# A nanobody against an Rrf2 family regulator

An arginine sits near the end of a helix, offering a charged tip, a long stem to pack against and a backbone that can accept hydrogen bonds. It belongs to our target, a bacterial Rrf2 family transcriptional regulator, of which the sequence may cover only one domain. Every structure and outcome here is computed, and nothing has been measured.

Target: MISQKAKYALRALVSLARTGRGETMMIGEISKEQSIPKKFLEQILLELKRAGYVASRRGRAGGYELLMAPERIMYGDVLRLIDGPIAPLPCLSKIAYRKCEDCREEASCEVRHVFERVTLATREVLDQTSLADSLRLEELPV

Starting nanobody: DVQLQASGGGSVQAGGSLRLSCVASQNLLSFYSLGWYRQVPGSQRERVALITSNIIIYAGSVEGRFTISRDNAKNSIYLQMNNLKPEDSAVYYCRANNWDGYWGQGTQVTVSS

This is the structural model for those sequences.
Amino acid sequence: MISQKAKYALRALVSLARTGRGETMMIGEISKEQSIPKKFLEQILLELKRAGYVASRRGRAGGYELLMAPERIMYGDVLRLIDGPIAPLPCLSKIAYRKCEDCREEASCEVRHVFERVTLATREVLDQTSLADSLRLEELPV
Amino acid sequence: DVQLQASGGGSVQAGGSLRLSCVASQNLLSFYSLGWYRQVPGSQRERVALITSNIIIYAGSVEGRFTISRDNAKNSIYLQMNNLKPEDSAVYYCRANNWDGYWGQGTQVTVSS
């Protein structure tokens, strides 16, 4: 469900947050640390900049800087920015599209109910988890 | 109000070793990352090593020779510096980040030929 682009966006934000407030990273440094293709990272950083998460700086001390404290950056918000709504319907529609109509509707209703519960739990976790929660040297809760 | 105290600098001959220590006034687990930086007079401060929750990052010029570590029970961060070169001569600073960055006092490392 989570796209590669959204994963890379989160990893880029993590790299910037690790360097601390007011510090910058060059795009090549982020690309190397996170193993993100530089061209792809350019697109991601532009979207994050437009959304107010990062700023670019020019000059020898230039690069990208995180504009928002990590405790204000929610995983759910970043995923919605990059991938759109966190919903089960796209996954179910792709599955139902490839399957015959005859028996699948009853099974899909039962399966959809389970995925609705999974989606609600997923949204709860993502909307309650900040970037700061994943940055501390302590392990994340399981 | 985080305080960091760095020590262990000194003079050594090329090829020698030094171990830097940095003691924090609070629990290391509350930080996002811990690092060592160095500065040669007239130059910008450069990051030498960074330890995070899941990876350790070194500057290319020190990789394989320097090792960052921590002891959470002692609130201490270390930099083991092996096979030292004259180019490693600098004032070394430890840093701790939890969004706000906190710096230790510098400790001088001098490597003679």

Numbering is sequential along each chain and follows no antibody scheme. The arginine is the target's R18, and the site also includes the loop after it, a helix bearing E33 and the tail around L137. Each trial mutates the nanobody and is compared with the parent sequence, the best design so far.

## Around the target's R18 and its neighboring loop

Binder S53, in CDR2, rests on target L137. Binder W99, in CDR3, lies against target G20, R21, L66, M68, A69 and P70, and shares a backbone hydrogen bond with R21. What do S53W and W99Q do together?

Prediction: the variant comes out far behind, with no reliable binding pose. Glutamine probably cannot replace the broad indole ring, though new bulk at 53 could also be responsible.

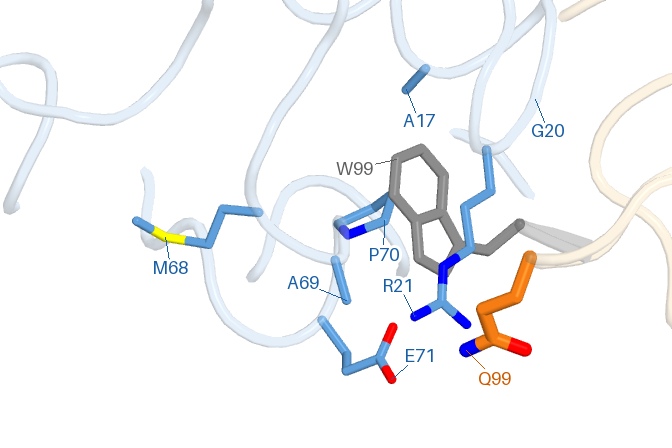
W99Q laid onto the parent's pose near target G20, R21, M68 and P70, with the old side chain gray, the new one orange and target residues blue. These views use one predicted model apiece and draw its polar contacts as dashes; some don't hold up in repeat predictions, and the text doesn't count them.

Binder Y32, in CDR1, leans on target P70 and L135. How does Y32S fare?

Prediction: it is expected to be a stronger binder and becomes the parent sequence. S32 hydrogen-bonds to the backbone of target R18 and touches R18 and L135. Framework Y37 and R47 gain polar contacts with target E23, while binder N54 and R95 lose hydrogen bonds to target R18 and T19. The small side chain likely lets the nanobody settle closer to the helix.

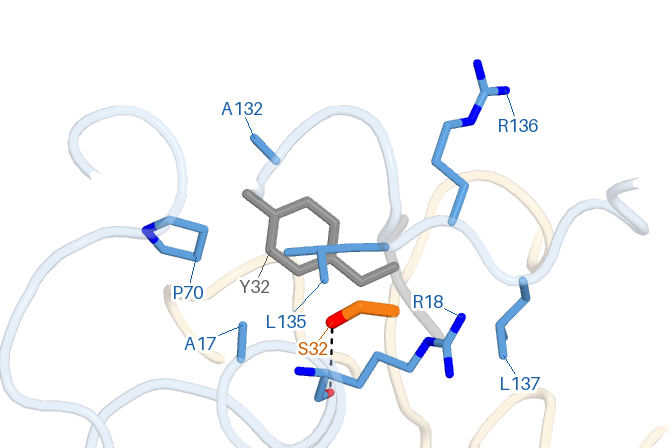
Y32S beside target R18, P70 and L135.

## CDR1 and the target's tail

Binder L29, in CDR1, touches target L137, and binder N54, in CDR2, sits against target E33. What follows from L29G with N54D?

Prediction: the modelled interaction gets much weaker, and no dependable pose emerges. Aspartate would put a negative charge beside a glutamate, so repulsion is plausible, but this pair cannot separate the mutations.

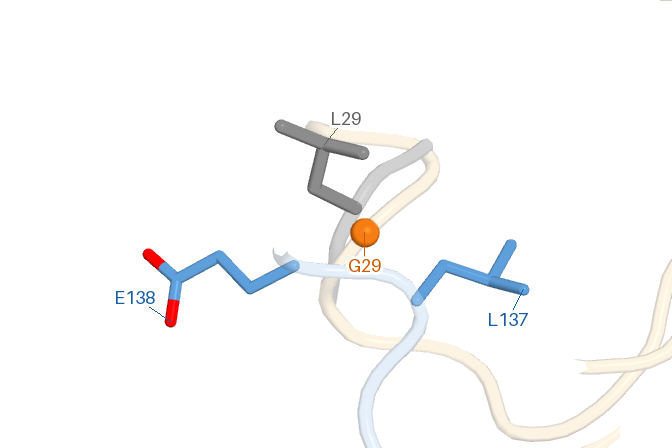
L29G laid onto the parent's pose near target L137 and E138.

Binder L28 only grazes target L137, the residue that binder L29 rests on. What if L29G is paired with L28I?

Prediction: this variant ranks higher, and both mutations carry forward. Neither new residue holds a steady target contact, so contacts do not explain the gain. Since glycine is acceptable here, N54D becomes the likelier cause of the previous drop.

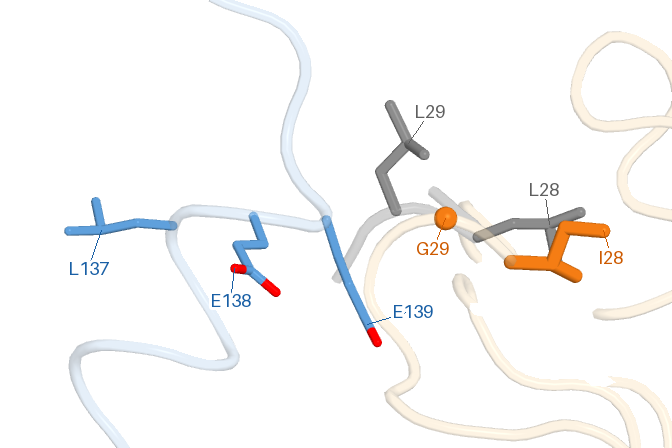
L28I and L29G near target L137, E138 and E139.

Binder G29 has no steady partner, while binder S32 touches target R18 and bonds to its backbone. Where do G29Y and S32H lead?

Prediction: the pair is expected to reduce affinity. Y29 reaches target E138 and E139, H32 contacts target R18 and L135, and framework R70 meets target L140. The backbone bond from position 32 is gone, which may outweigh the added packing.

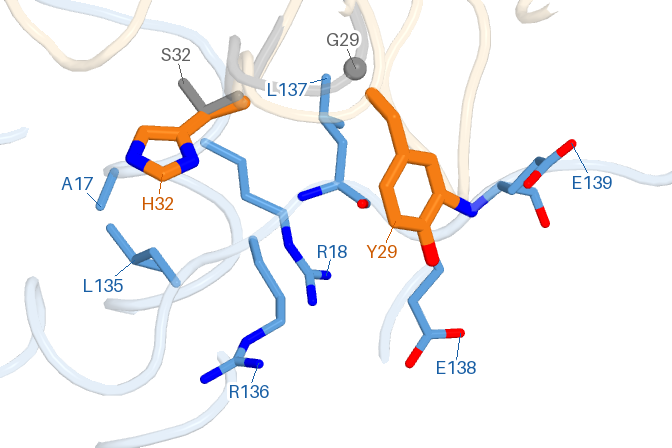
G29Y and S32H near target R18, L135, E138 and E139.

Binder D100, in CDR3, forms a salt bridge with target R21. What happens when D100N joins G29Y at the contact-free position 29?

Prediction: the ranking is about level, and the parent sequence stays. Y29 lies against target P141, and N100 only brushes R21. Unless the effects cancel, neither the ring nor the salt bridge matters much here.

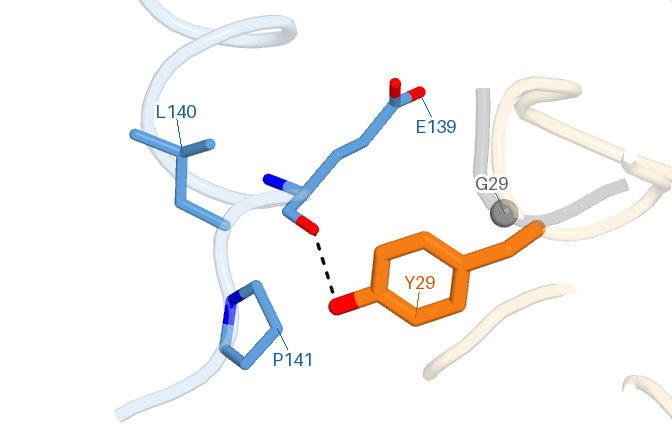
G29Y near target E139, L140 and P141.

Binder S32 still holds target R18 through packing and a backbone hydrogen bond. What does S32H do alone?

Prediction: it comes out behind. H32 touches target R18 and L135 without the hydrogen bond, and binder S33 loses its hold on target T19. The ring probably keeps CDR1 from seating closely, which could also account for the decline when G29Y accompanies it.

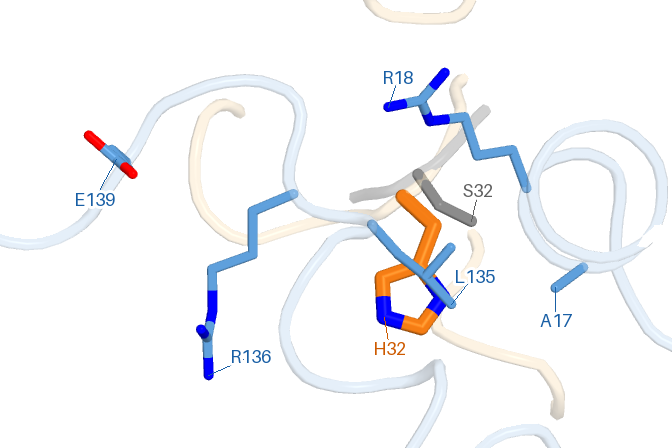
S32H beside target A17, R18 and L135.

Binder S30, in CDR1, makes no lasting contact with the target. Does S30G change anything?

Prediction: expected affinity is essentially unchanged, so S30 remains. G30 just skims target R136, and the serine side chain seems to contribute little.

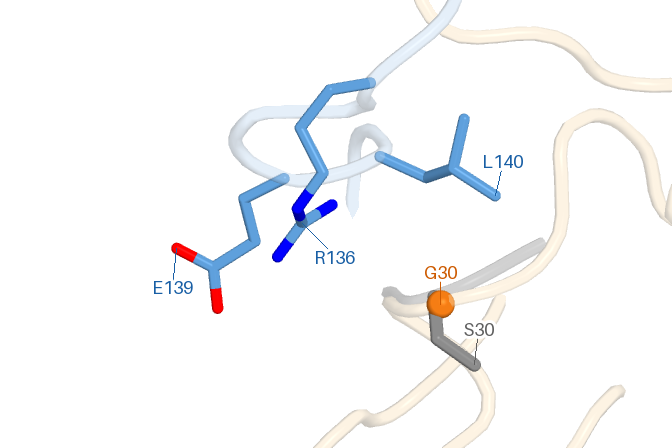
S30G near target R136, E139 and L140.

## CDR2 and the target's E33

Binder N54 touches and hydrogen-bonds to target E33. Binder N97, in CDR3, bonds to the backbone of target T19 and rests on G20. How do N54G and N97A compare with the parent sequence?

Prediction: the modelled interaction gets stronger, and both mutations are kept. G54 has only glancing contact with target R18 and E33, and A97 has no steady partner. Binder T52 now packs against target T19, and binder R95 against target E23. Smaller residues may allow a snugger fit that repays the lost hydrogen bonds.

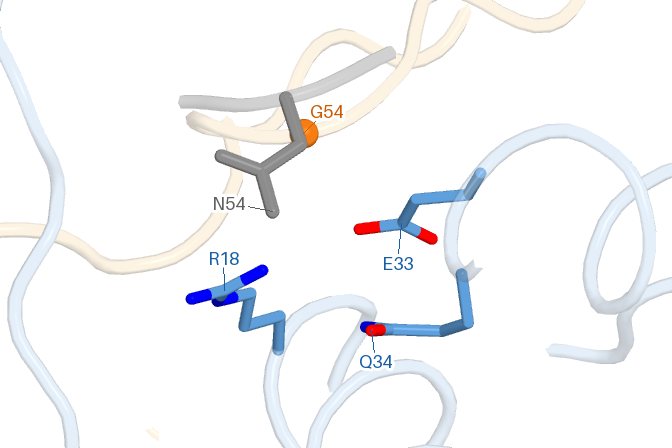
N54G near target R18, E33 and Q34.

Binder G54 lightly touches target R18 and E33, and binder S30 has no regular partner. What comes of S30G with G54N?

Prediction: the variant ranks lower. N54 sits against E33 again, while G30 makes no steady contact. Because S30G alone is neutral in the preceding parent sequence, asparagine is the likely cost, perhaps through crowding or lost backbone freedom.

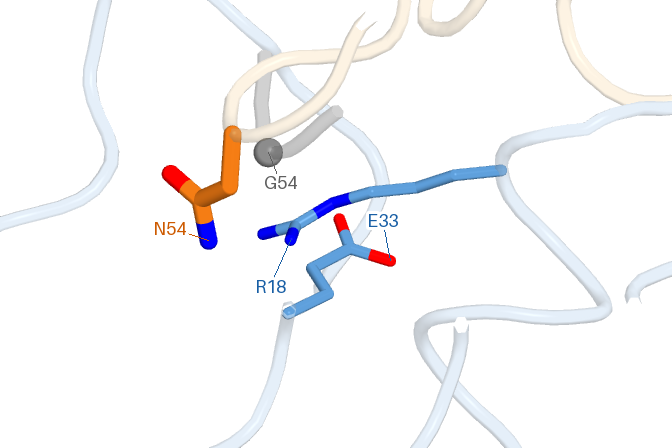
G54N beside target R18 and E33.

Binder F31, in CDR1, has no steady contact in this parent sequence, and G54 only skims target R18 and E33. What about F31L with G54N?

Prediction: this is expected to be a weaker binder. L31 gains a backbone hydrogen bond with target L137, and N54 meets E33. However, binder T52 loses target T19, and binder I55 loses target M25. A second decline with N54 suggests that it disturbs neighboring CDR2 packing, although F31L may contribute.

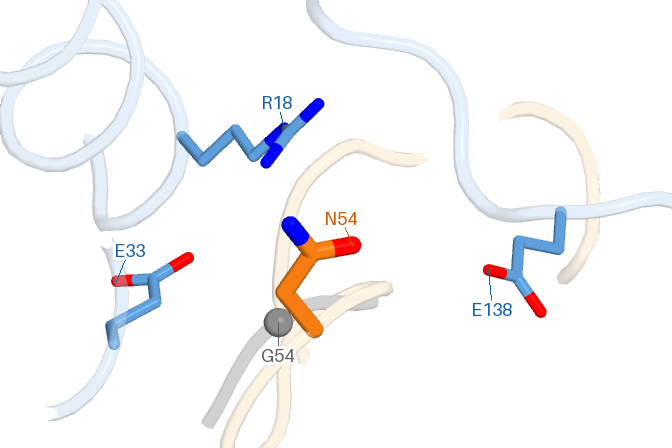
G54N near target R18, E33 and E138.

## The binder's loops across the site

Neither G29 nor S30 of the binder holds on to the target. What is the effect of combining G29Y and S30G?

Prediction: the combination comes out behind. Neither new residue finds a steady partner, and the pose moves. Binder S53 gains target R18, but binder I55 loses target M25 and binder R95 loses its packing on target E23. Each mutation has appeared in a neutral variant, so the cost may lie in how they shape CDR1 together in this parent sequence.

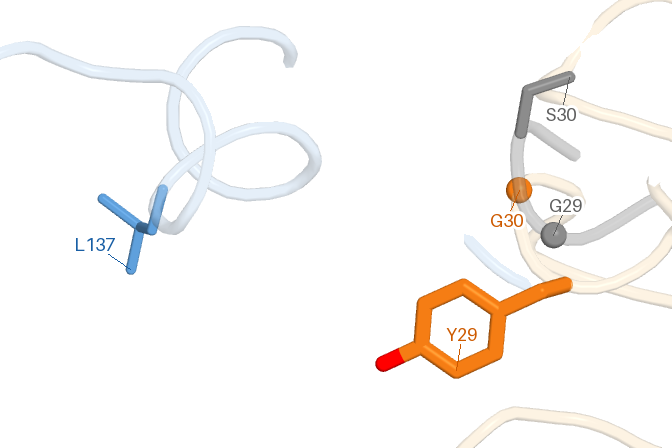
G29Y and S30G near target L137.

Binder S32 bonds to the backbone of target R18, and binder I55, in CDR2, lies across target M25, E29 and E33. How does S32Y with I55G turn out?

Prediction: the modelled interaction gets far weaker. Y32 touches target P70, A132, L135 and R136 and hydrogen-bonds to E71, while G55 has no steady contact. The nanobody shifts, gaining backbone bonds to the tail but losing the links from binder S33 to target T19 and from binder Y37 to target E23. Tyrosine probably draws it away from its better seat, and losing isoleucine may add to the cost.

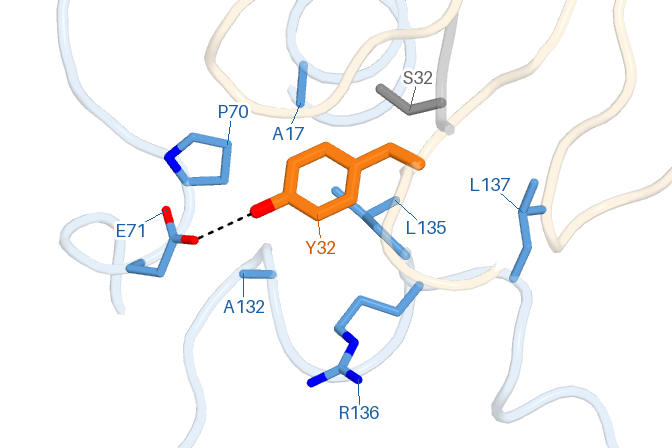
S32Y among target P70, E71, A132, L135 and R136.

Binder A97 has no steady partner, and binder D100 pairs with target R21. What do A97N and D100N bring?

Prediction: there is no appreciable change, and the parent sequence stands. N97 regains target T19 and G20, N100 hydrogen-bonds to R21, and CDR1 adds backbone bonds to target L137 and E138. Binder R95 loses its bond to the R21 backbone and its packing on target E23, so gains and losses may balance.

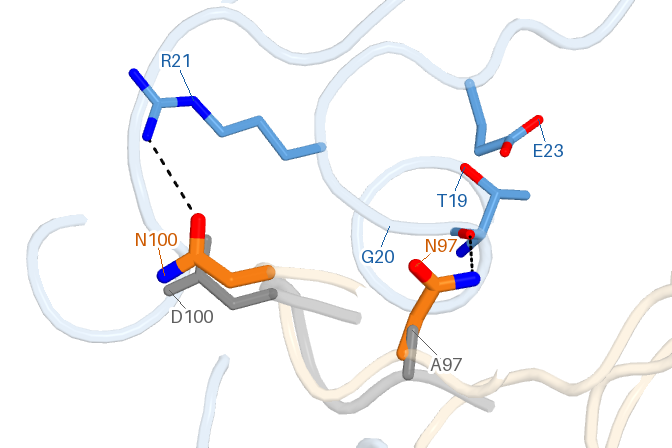
A97N and D100N near target T19, G20, R21 and E23.

Binder S30 and A97 both lack lasting target contacts. How does S30G with A97N rank?

Prediction: it comes out roughly even and is not adopted. G30 grazes target R136, N97 again engages target T19 and G20, and the same exchange of CDR1 and R95 contacts appears. With asparagine at 97 twice neutral, N54G probably supplies most of the earlier gain from N54G and N97A.

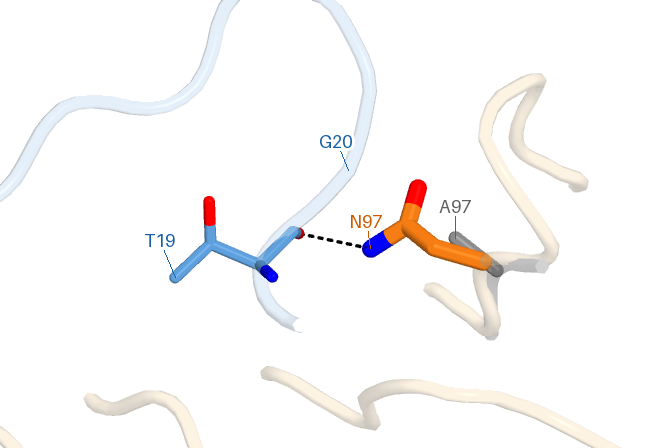
A97N beside target T19 and G20.

Binder F31 has no steady partner, while binder S33 touches target T19 and hydrogen-bonds to the backbone of R18 and T19. What results from F31Y with S33V?

Prediction: the pair is expected to reduce affinity sharply, and no trustworthy pose is found. Valine lacks serine's hydroxyl and adds branching beside the target's backbone. That makes it the likelier cause, though F31Y is not tested separately.

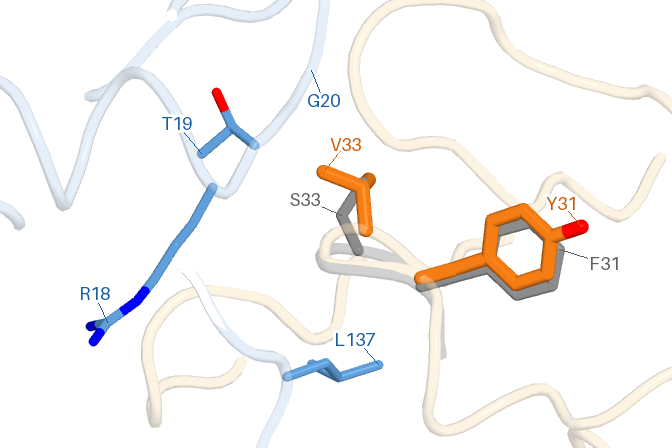
F31Y and S33V laid onto the parent's pose near target R18, T19, G20 and L137.

Binder T52, in CDR2, rests on target R18 and T19, and binder D100 forms its salt bridge with target R21. What do T52P and D100R do?

Prediction: the variant ranks much lower. In a shifted pose, P52 keeps only T19 and R100 has no steady contact. Binder S53 bonds to target E33, while binder I55 loses target M25. Proline may distort CDR2, and arginine may be repelled by R21, a penalty that neutral asparagine would escape.

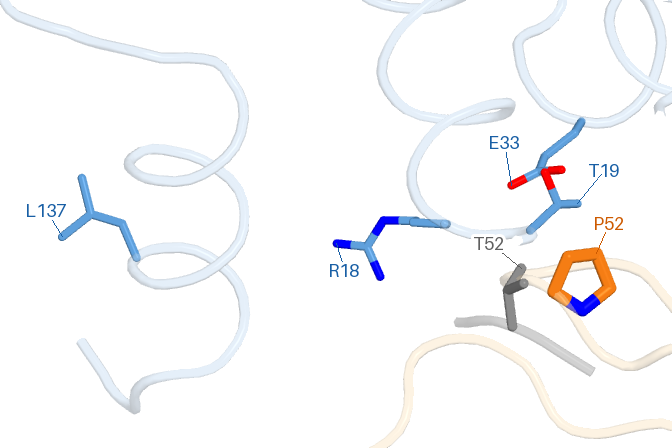
T52P near target R18, T19 and E33.

Binder S32 holds target R18, and binder I55 covers target M25, E29 and E33. What happens with S32Y and I55R?

Prediction: this is expected to be a much weaker binder. Y32 again lies by target P70 and bonds to E71, while R55 hardly reaches E33 despite their opposite charges. The pose shifts, and binder S33 and Y37 again lose target T19 and E23. The repeated pattern implicates tyrosine, but neither variant isolates the cost of replacing I55.

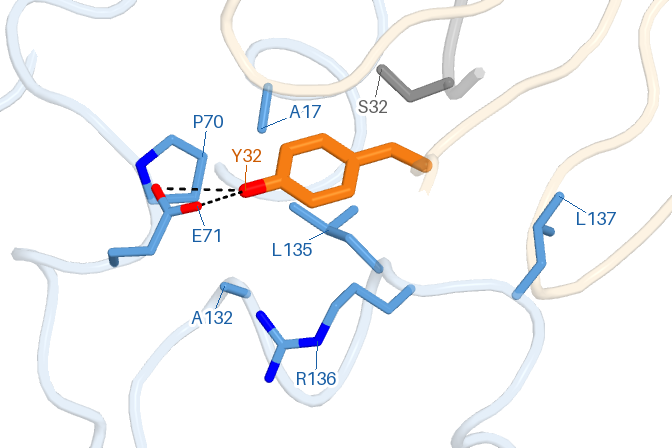
S32Y among target P70, E71, L135 and R136.

## What the target wants

The best design carries L28I, L29G, Y32S, N54G and N97A. It comes out far ahead of the start in the prediction, with a confidently modelled interface.

Final nanobody: DVQLQASGGGSVQAGGSLRLSCVASQNIGSFSSLGWYRQVPGSQRERVALITSGIIIYAGSVEGRFTISRDNAKNSIYLQMNNLKPEDSAVYYCRAANWDGYWGQGTQVTVSS

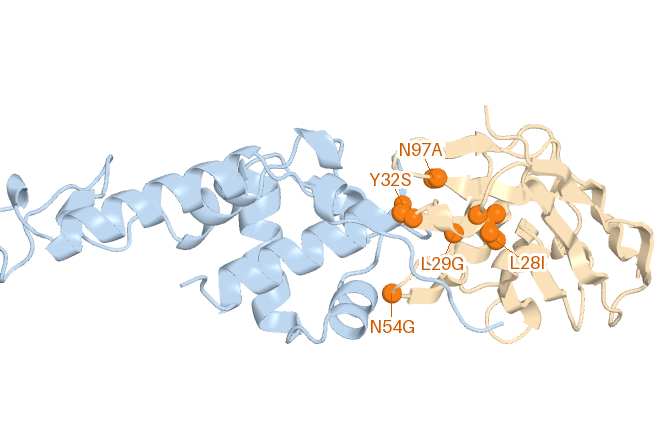
The whole final complex, with the target pale blue, the binder pale orange and side chains that differ from the start as orange spheres.

The predictions favor small hydrogen-bonding residues at binder positions 32 and 33, against the backbone of target R18 and T19. The evidence is firmest at 32, where serine beats both tyrosine and histidine. In CDR2, they favor glycine at 54, with T52 against target R18 and T19, and nonpolar I55 and I57 over target M25 and E29.

The best model also spreads binder W99 across target G20, R21 and the L66 to P70 patch, and surrounds target E23 with binder Y37, R47 and R95. These residues look worth keeping, though none is tested alone. Binder position 100 appears to accept aspartate or asparagine, and 97 alanine or asparagine.

The predictions argue against rings at 32 and, less directly, against an acid at 54, valine at 33, proline at 52 or arginine at 100. Extra contacts with the target's tail bring no predicted gain in these variants, so a close fit from target R18 to E23 appears to matter more.